The target is a pentapeptide repeat-containing protein from a viral metagenome.

Target sequence: MTKTELNKVLREHKKWRDGDGGERADLQRADLQRADLQRADLRWANLQGADLQRADLRWANLQGANLRWANLQGADLPPPTMLLLATWGNVSDKLCLELMRYDASNHPNPMRFDEWANGGDCPYQKGFQRCANFQEVRELWKPGKSKSARELVLMLFKEKDTKYSEGI

Starting binder sequence: MTIEELKARIAELMEELEEEALQDESLHETLDELQKQRGRATTPEEMEALIERLEAVIAEARERRAASR

A model of the two together, with the target as the first chain:
């Protein structure tokens, strides 16, 4: 994909984001090797299977973006907290529990998770969302020490067989 | 309501829909469709129809999440 083609896709995506027409970015299986995506607003973009080898994604907004099967080898990545807000598809029960513990450690009322596991209200409310529906697996919840966002991203990449460079 | 007030309400509802979509992947295509409808809406009547649709979609999504086992 040429730099001119990519810039057009990103301009249309911004219009879509702003409600001014345009089109949501469809970069599915796109060749984005070495692309300059620094600070790009990629919220809800389709990057499924994209080749992002050595791309610059620093400070990109990937909230809700679909990164299933993307190749991130050699890419400059945004912080792990941003990567956890992208869409990666379903994850294992083990990773669900670790993500719940991370979310609870950042929740204003962590006891909501104990209550939720016992049939109470869902703690995943406005401002404490993530790209996974954990309601169906709430019985997995057990209190425990949270892993860091970086550790969780590494677990996610291993589970999803996502290609990446060491040193994120 | 003025056109500016209608646009502000639509923007508010779109943010609410995005928050629901983070928890519900079935809303991703709905989000895309409603953003496109937003871009096409030029009359107050079109904007009011979009507001009603946004409110209904968000309410249904919240009910499904609350009813989830």

All structures and changes in binding described here are computed predictions rather than measurements.

## Variant 1: Q23F

Q23, in the binder's first helix, rests against the target's Y124 and hydrogen-bonds to its backbone. By the model's reckoning, Q23F binds more weakly than the working design, which is still the starting sequence. The phenylalanine keeps the packing but cannot form the hydrogen bond, and the binder's Q35 also loses its bond to the backbone of target W16. The ring apparently does not repay these polar losses.

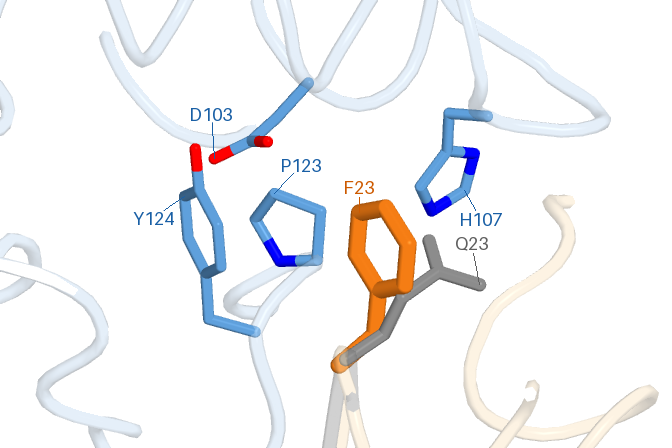
Q23F near target P123 and Y124, with the old binder superposed on the new pose, the old side chain in gray, the new one in orange and target residues in blue. These views use one predicted model apiece and draw its polar contacts as dashes; the text follows the consensus of the predictions, so the two can differ.

## Variant 2: K36D

K36, in the binder's second helix, forms a salt bridge with the target's E23. K36D is expected to make the binder far less potent than the working design. No reliable pose emerges, but placing an acid next to E23 plausibly turns attraction into repulsion.

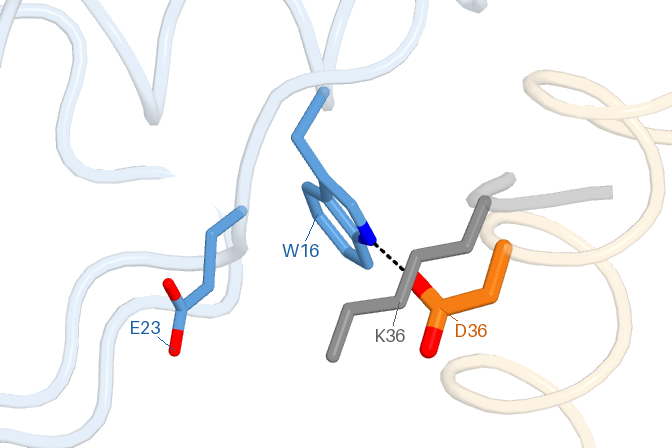
K36D with target W16 and E23.

## Variant 3: Q35N

The binder's Q35, also in the second helix, lies against target W16 and hydrogen-bonds to the backbone of both W16 and R17. Q35N is predicted to be detrimental to binding. Asparagine retains the contacts with W16 but loses the bond to R17, suggesting that the same amide, on a chain shorter by one methylene, cannot reach both partners.

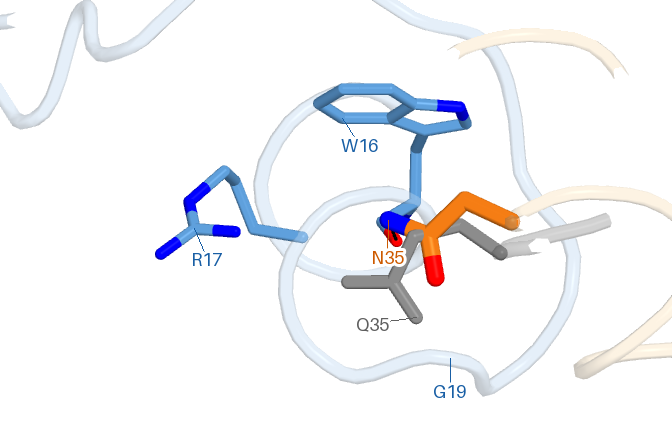
Q35N with target W16, R17 and G19.

## Variant 4: R38L

Further along the second helix, the binder's R38 lies against G19 in a target loop. R38L brings a large predicted loss of affinity, and the complex cannot be modelled with confidence. A glycine leaves the backbone exposed, and this polar surface may suit arginine better than a short hydrophobic side chain.

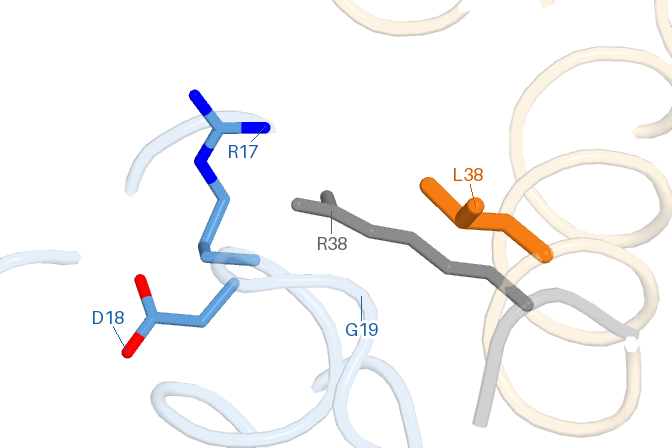
R38L with target R17, D18 and G19.

## Variant 5: A21M

A21, in the binder's first helix, sets its methyl group against the target's W44. The prediction classes A21M as strongly affinity-reducing. Without a dependable pose the cause is uncertain, although methionine may simply be too large for a place where the helix approaches the indole ring so closely.

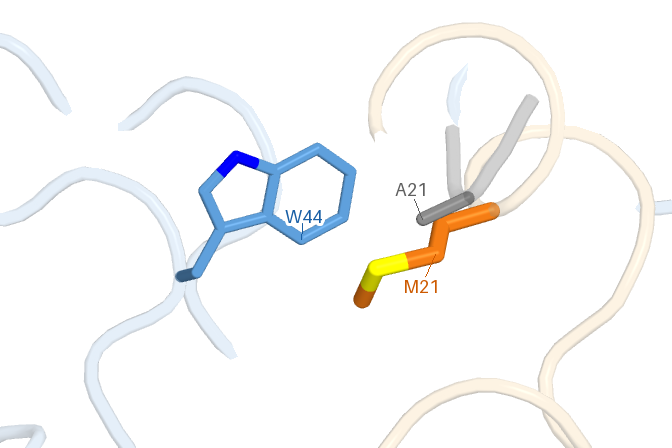
A21M with target W44.

## Variant 6: M47F

M47 belongs to the binder's third helix and makes no persistent contact with the target. In the model, M47F binds about as well as the working design. The phenylalanine likewise stays clear of the target, which probably explains the lack of effect, and the substitution is not carried forward.

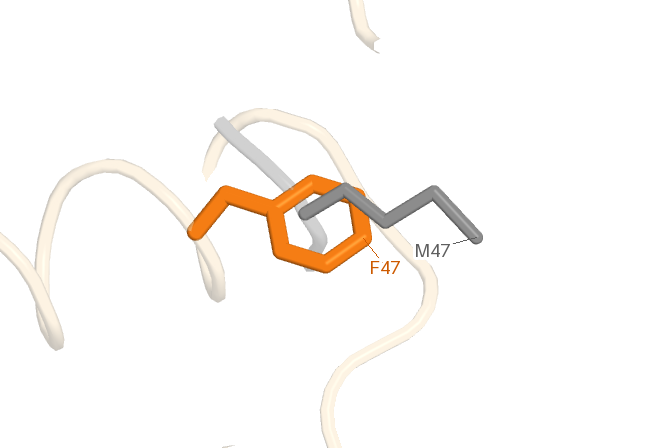
M47F, with no target residue near enough to be drawn.

## Variant 7: E18K

The binder's E18, in the first helix, forms a salt bridge with target R17 and leans on W44. E18K is expected to lower potency relative to the working design. Lysine still lies against W44, but the salt bridge is gone and a positive charge now sits near the arginine, so charge complementarity seems to matter here.

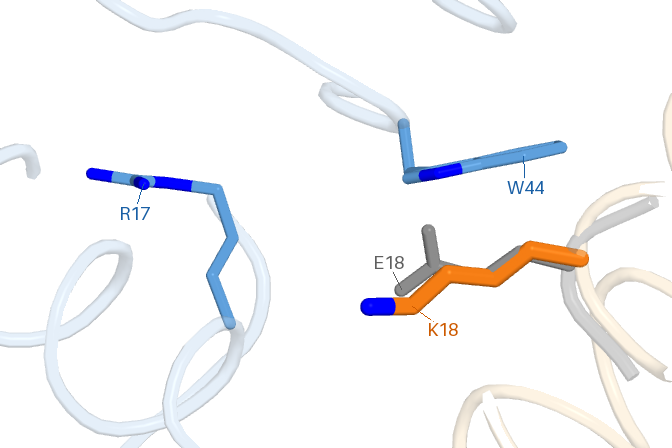
E18K with target R17 and W44.

## Variant 8: R38K

R38K replaces the binder arginine that covers target G19 with another long, basic residue. It is predicted to be highly detrimental to binding, and no trustworthy pose results. Since lysine does not stand in for arginine, positive charge alone appears insufficient. The flat guanidinium group may be what fits this loop, though the modest contact with G19 does not explain so large an effect.

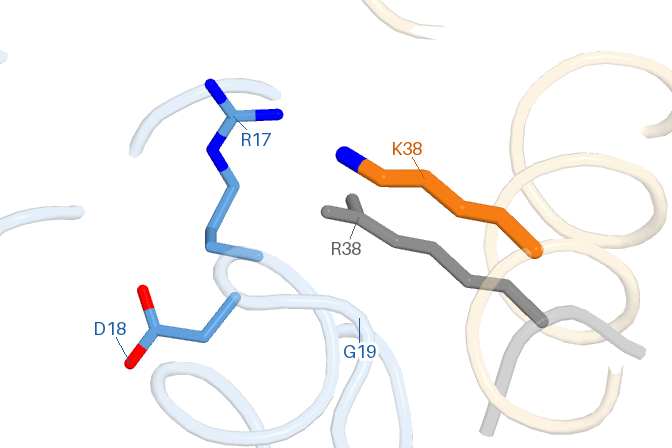
R38K with target R17, D18 and G19.

## Variant 9: E25V

Early in the binder's second helix, E25 makes a salt bridge with the target's R68. Affinity is predicted to fall with E25V. Valine makes no lasting contact with the target, so the likely cost is an ion pair given up with no packing gained in return.

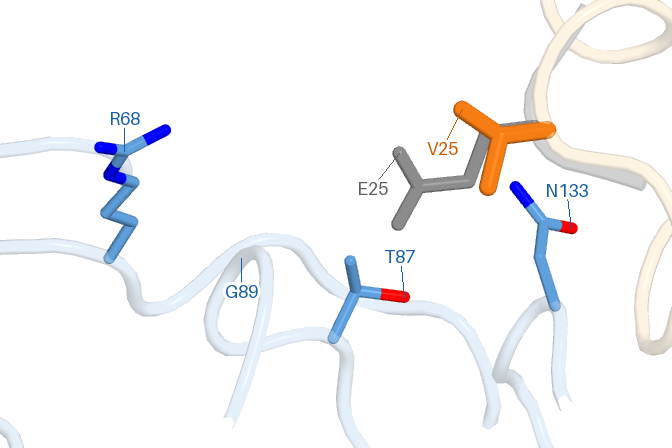
E25V with target R68, T87, G89 and N133.

## Variant 10: A21V

A21V puts a branched side chain in place of the binder alanine that meets target W44. It is classed as affinity-reducing in the prediction, though less severely than A21M. Valine still touches W44, but the binder's Q35 loses its hydrogen bond to the backbone of target W16. Even a little added bulk may therefore shift the binder enough to disturb a distant contact.

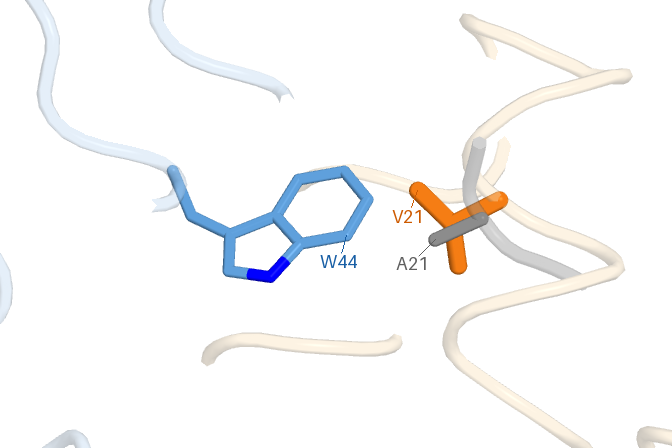
A21V with target W44.

## Variant 11: K36V

K36V exchanges the binder lysine paired with target E23 for a small hydrophobic residue. The model rates it a much weaker binder than the working design and gives no convincing pose. Charge repulsion cannot account for this result. Valine may be ill suited to the polar surroundings, and its β-branching is unfavorable in a helix, but the cause remains unresolved.

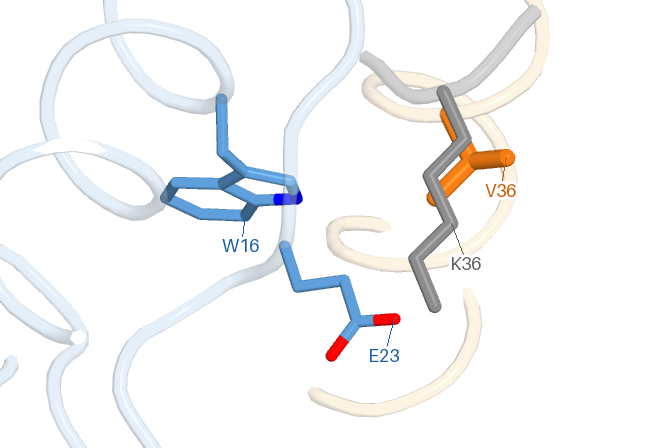
K36V with target W16 and E23.

## Variant 12: A21K

A21K introduces a long, charged side chain where the binder's alanine sits against target W44. Predicted potency drops sharply, and the binder cannot be placed reliably. Methionine, valine and lysine differ in chemistry but all exceed alanine in size, which points to limited space as the common problem.

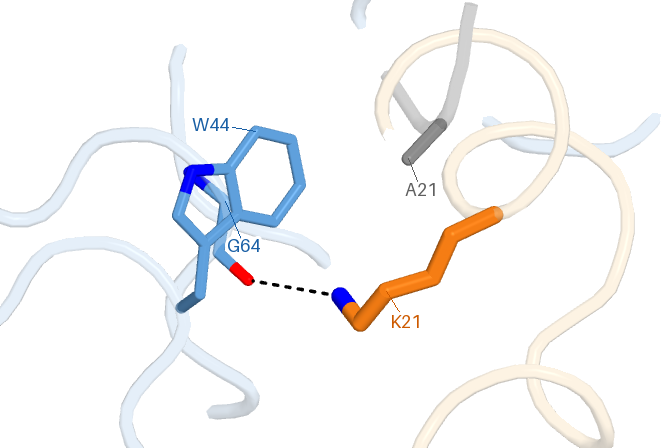
A21K with target W44 and G64.

## Variant 13: E19P

E19, in the binder's first helix, rests against the target's K126 without forming a salt bridge. E19P is predicted to be roughly neutral for binding. Proline preserves the contact, implying that the acid contributes little, although this tolerance is surprising for a residue that usually disrupts helices. The working design keeps E19.

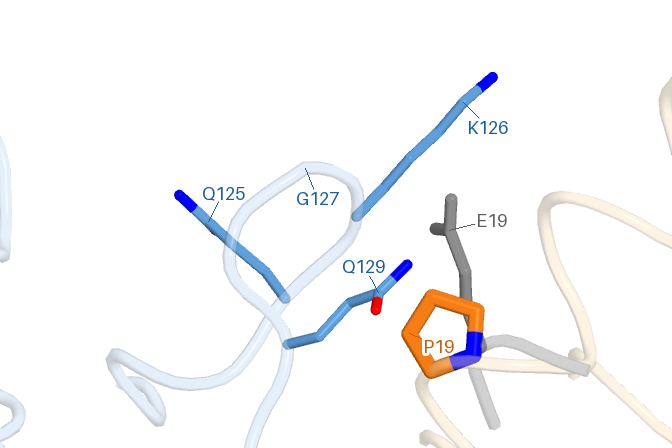
E19P with target Q125, K126, G127 and Q129.

## Variant 14: D32F

D32, in the binder's second helix, packs against target W16 and R24, forming a hydrogen bond with the former and a salt bridge with the latter. D32F yields a large predicted gain in affinity and becomes the working design. Phenylalanine gives up both polar interactions, but still packs against W16 and R24 and now also reaches W44. A site bordered by tryptophans and an arginine plausibly favors an aromatic ring, which covers nonpolar surface and avoids the cost of stripping water from a carboxylate.

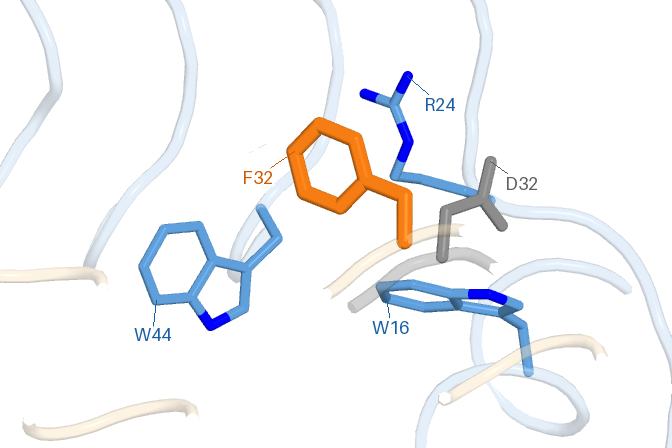
D32F with target W16, R24 and W44.

## Variant 15: K36H

K36H, made in the binder that now carries F32, replaces the lysine that bridges to target E23. It is classed as affinity-enhancing in the prediction, and D32F/K36H becomes the working design. Histidine only grazes target W16 and E23, so its contacts do not explain the gain. The salt bridge appears dispensable, at least alongside F32. Aspartate and valine were tested alongside D32, which prevents a direct comparison.

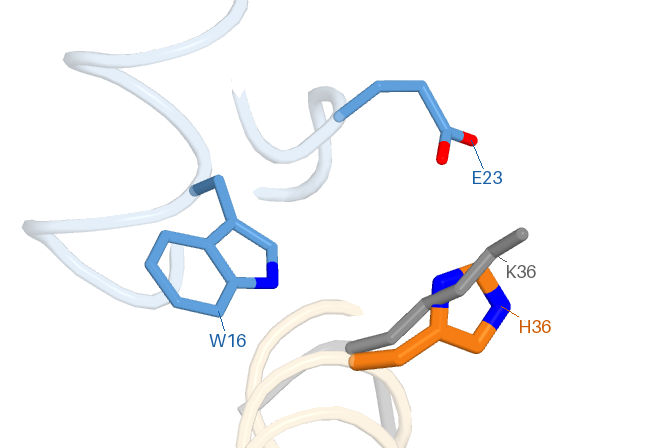
K36H with target W16 and E23.

## Variant 16: Q23W

In the working design, the binder's Q23 lies against target Y124, and its backbone hydrogen-bonds to that of N133. By the model's estimate, Q23W is the weaker binder. Tryptophan loses both contacts and settles against target R130 instead. Taken with Q23F, this suggests that a slender polar side chain fits here better than a bulky aromatic one.

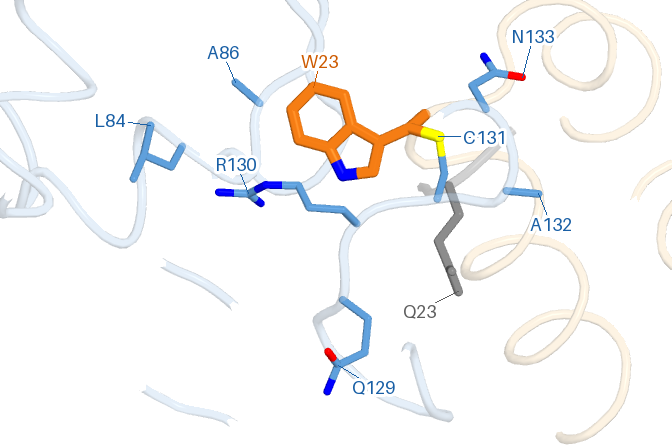
Q23W with target Q129, R130, C131, A132 and N133.

## Variant 17: L31I

L31, in the binder's second helix, packs against the target's W44. L31I is expected to leave the binder far less potent than the working design. Isoleucine also touches W44, so the contacts alone do not account for the loss. Moving the branch closer to the backbone may spoil the fit against the ring or strain the helix.

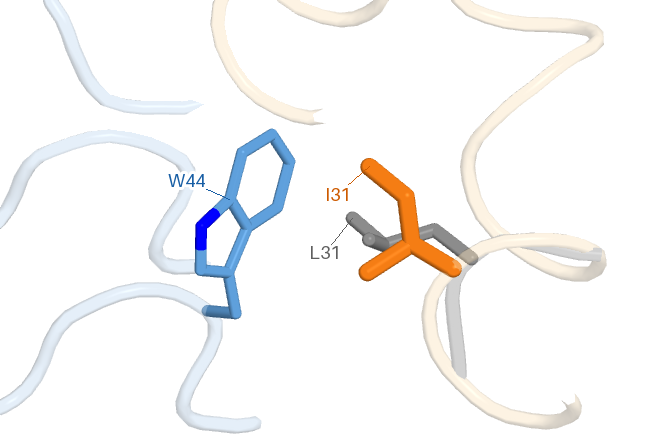
L31I with target W44.

## The resulting design and the target's preferences

The best design overall is D32F/K36H, which has a confidently modelled interface and is predicted to bind far more strongly than the starting binder.

Final binder sequence: MTIEELKARIAELMEELEEEALQDESLHETLFELQHQRGRATTPEEMEALIERLEAVIAEARERRAASR

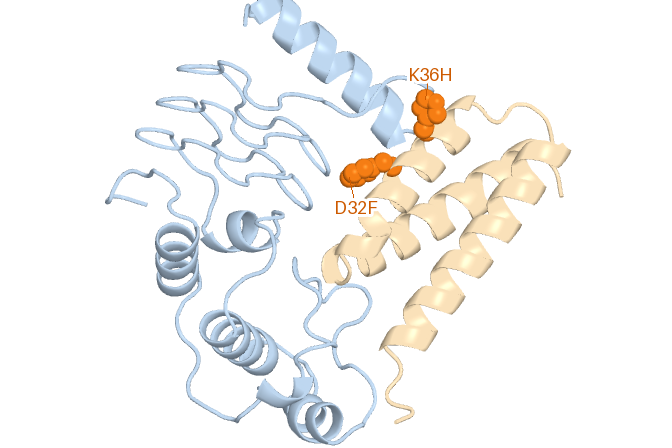
The final complex, with the target in pale blue, the binder in pale orange and the side chains that differ from the start as orange spheres.

The predictions favor a binder that fits closely around the target's W44 and W16. Binder residues E18, A21, L22, H28, L31 and F32 surround W44, and shape appears to matter as much as hydrophobicity. Position 21 favors alanine over every larger residue tried, and position 31 favors leucine over its isomer. Position 32 offers the largest predicted gain, with an aromatic ring that meets target W16, R24 and W44 together.

Around this core, the predictions favor an acid at binder position 18 for target R17, glutamine at 35 to reach the backbone of target W16 and R17, and arginine at 38 against target G19. Glutamate is preferred to valine at 25, although its salt bridge to target R68 does not appear in the final model. Glutamine is preferred at 23, beside target Y124, and histidine at 36 when F32 is present. Positions 19 and 47 each tolerate the one substitution tried.

The changes to avoid, on these predictions, are added bulk at binder position 21, aromatic rings at 23, β-branched residues at 25, 31 and 36, and charge reversal at 18 or 36. Even the seemingly conservative Q35N, R38K and L31I are predicted to weaken binding, so chemical similarity is a poor guide to what this surface accepts.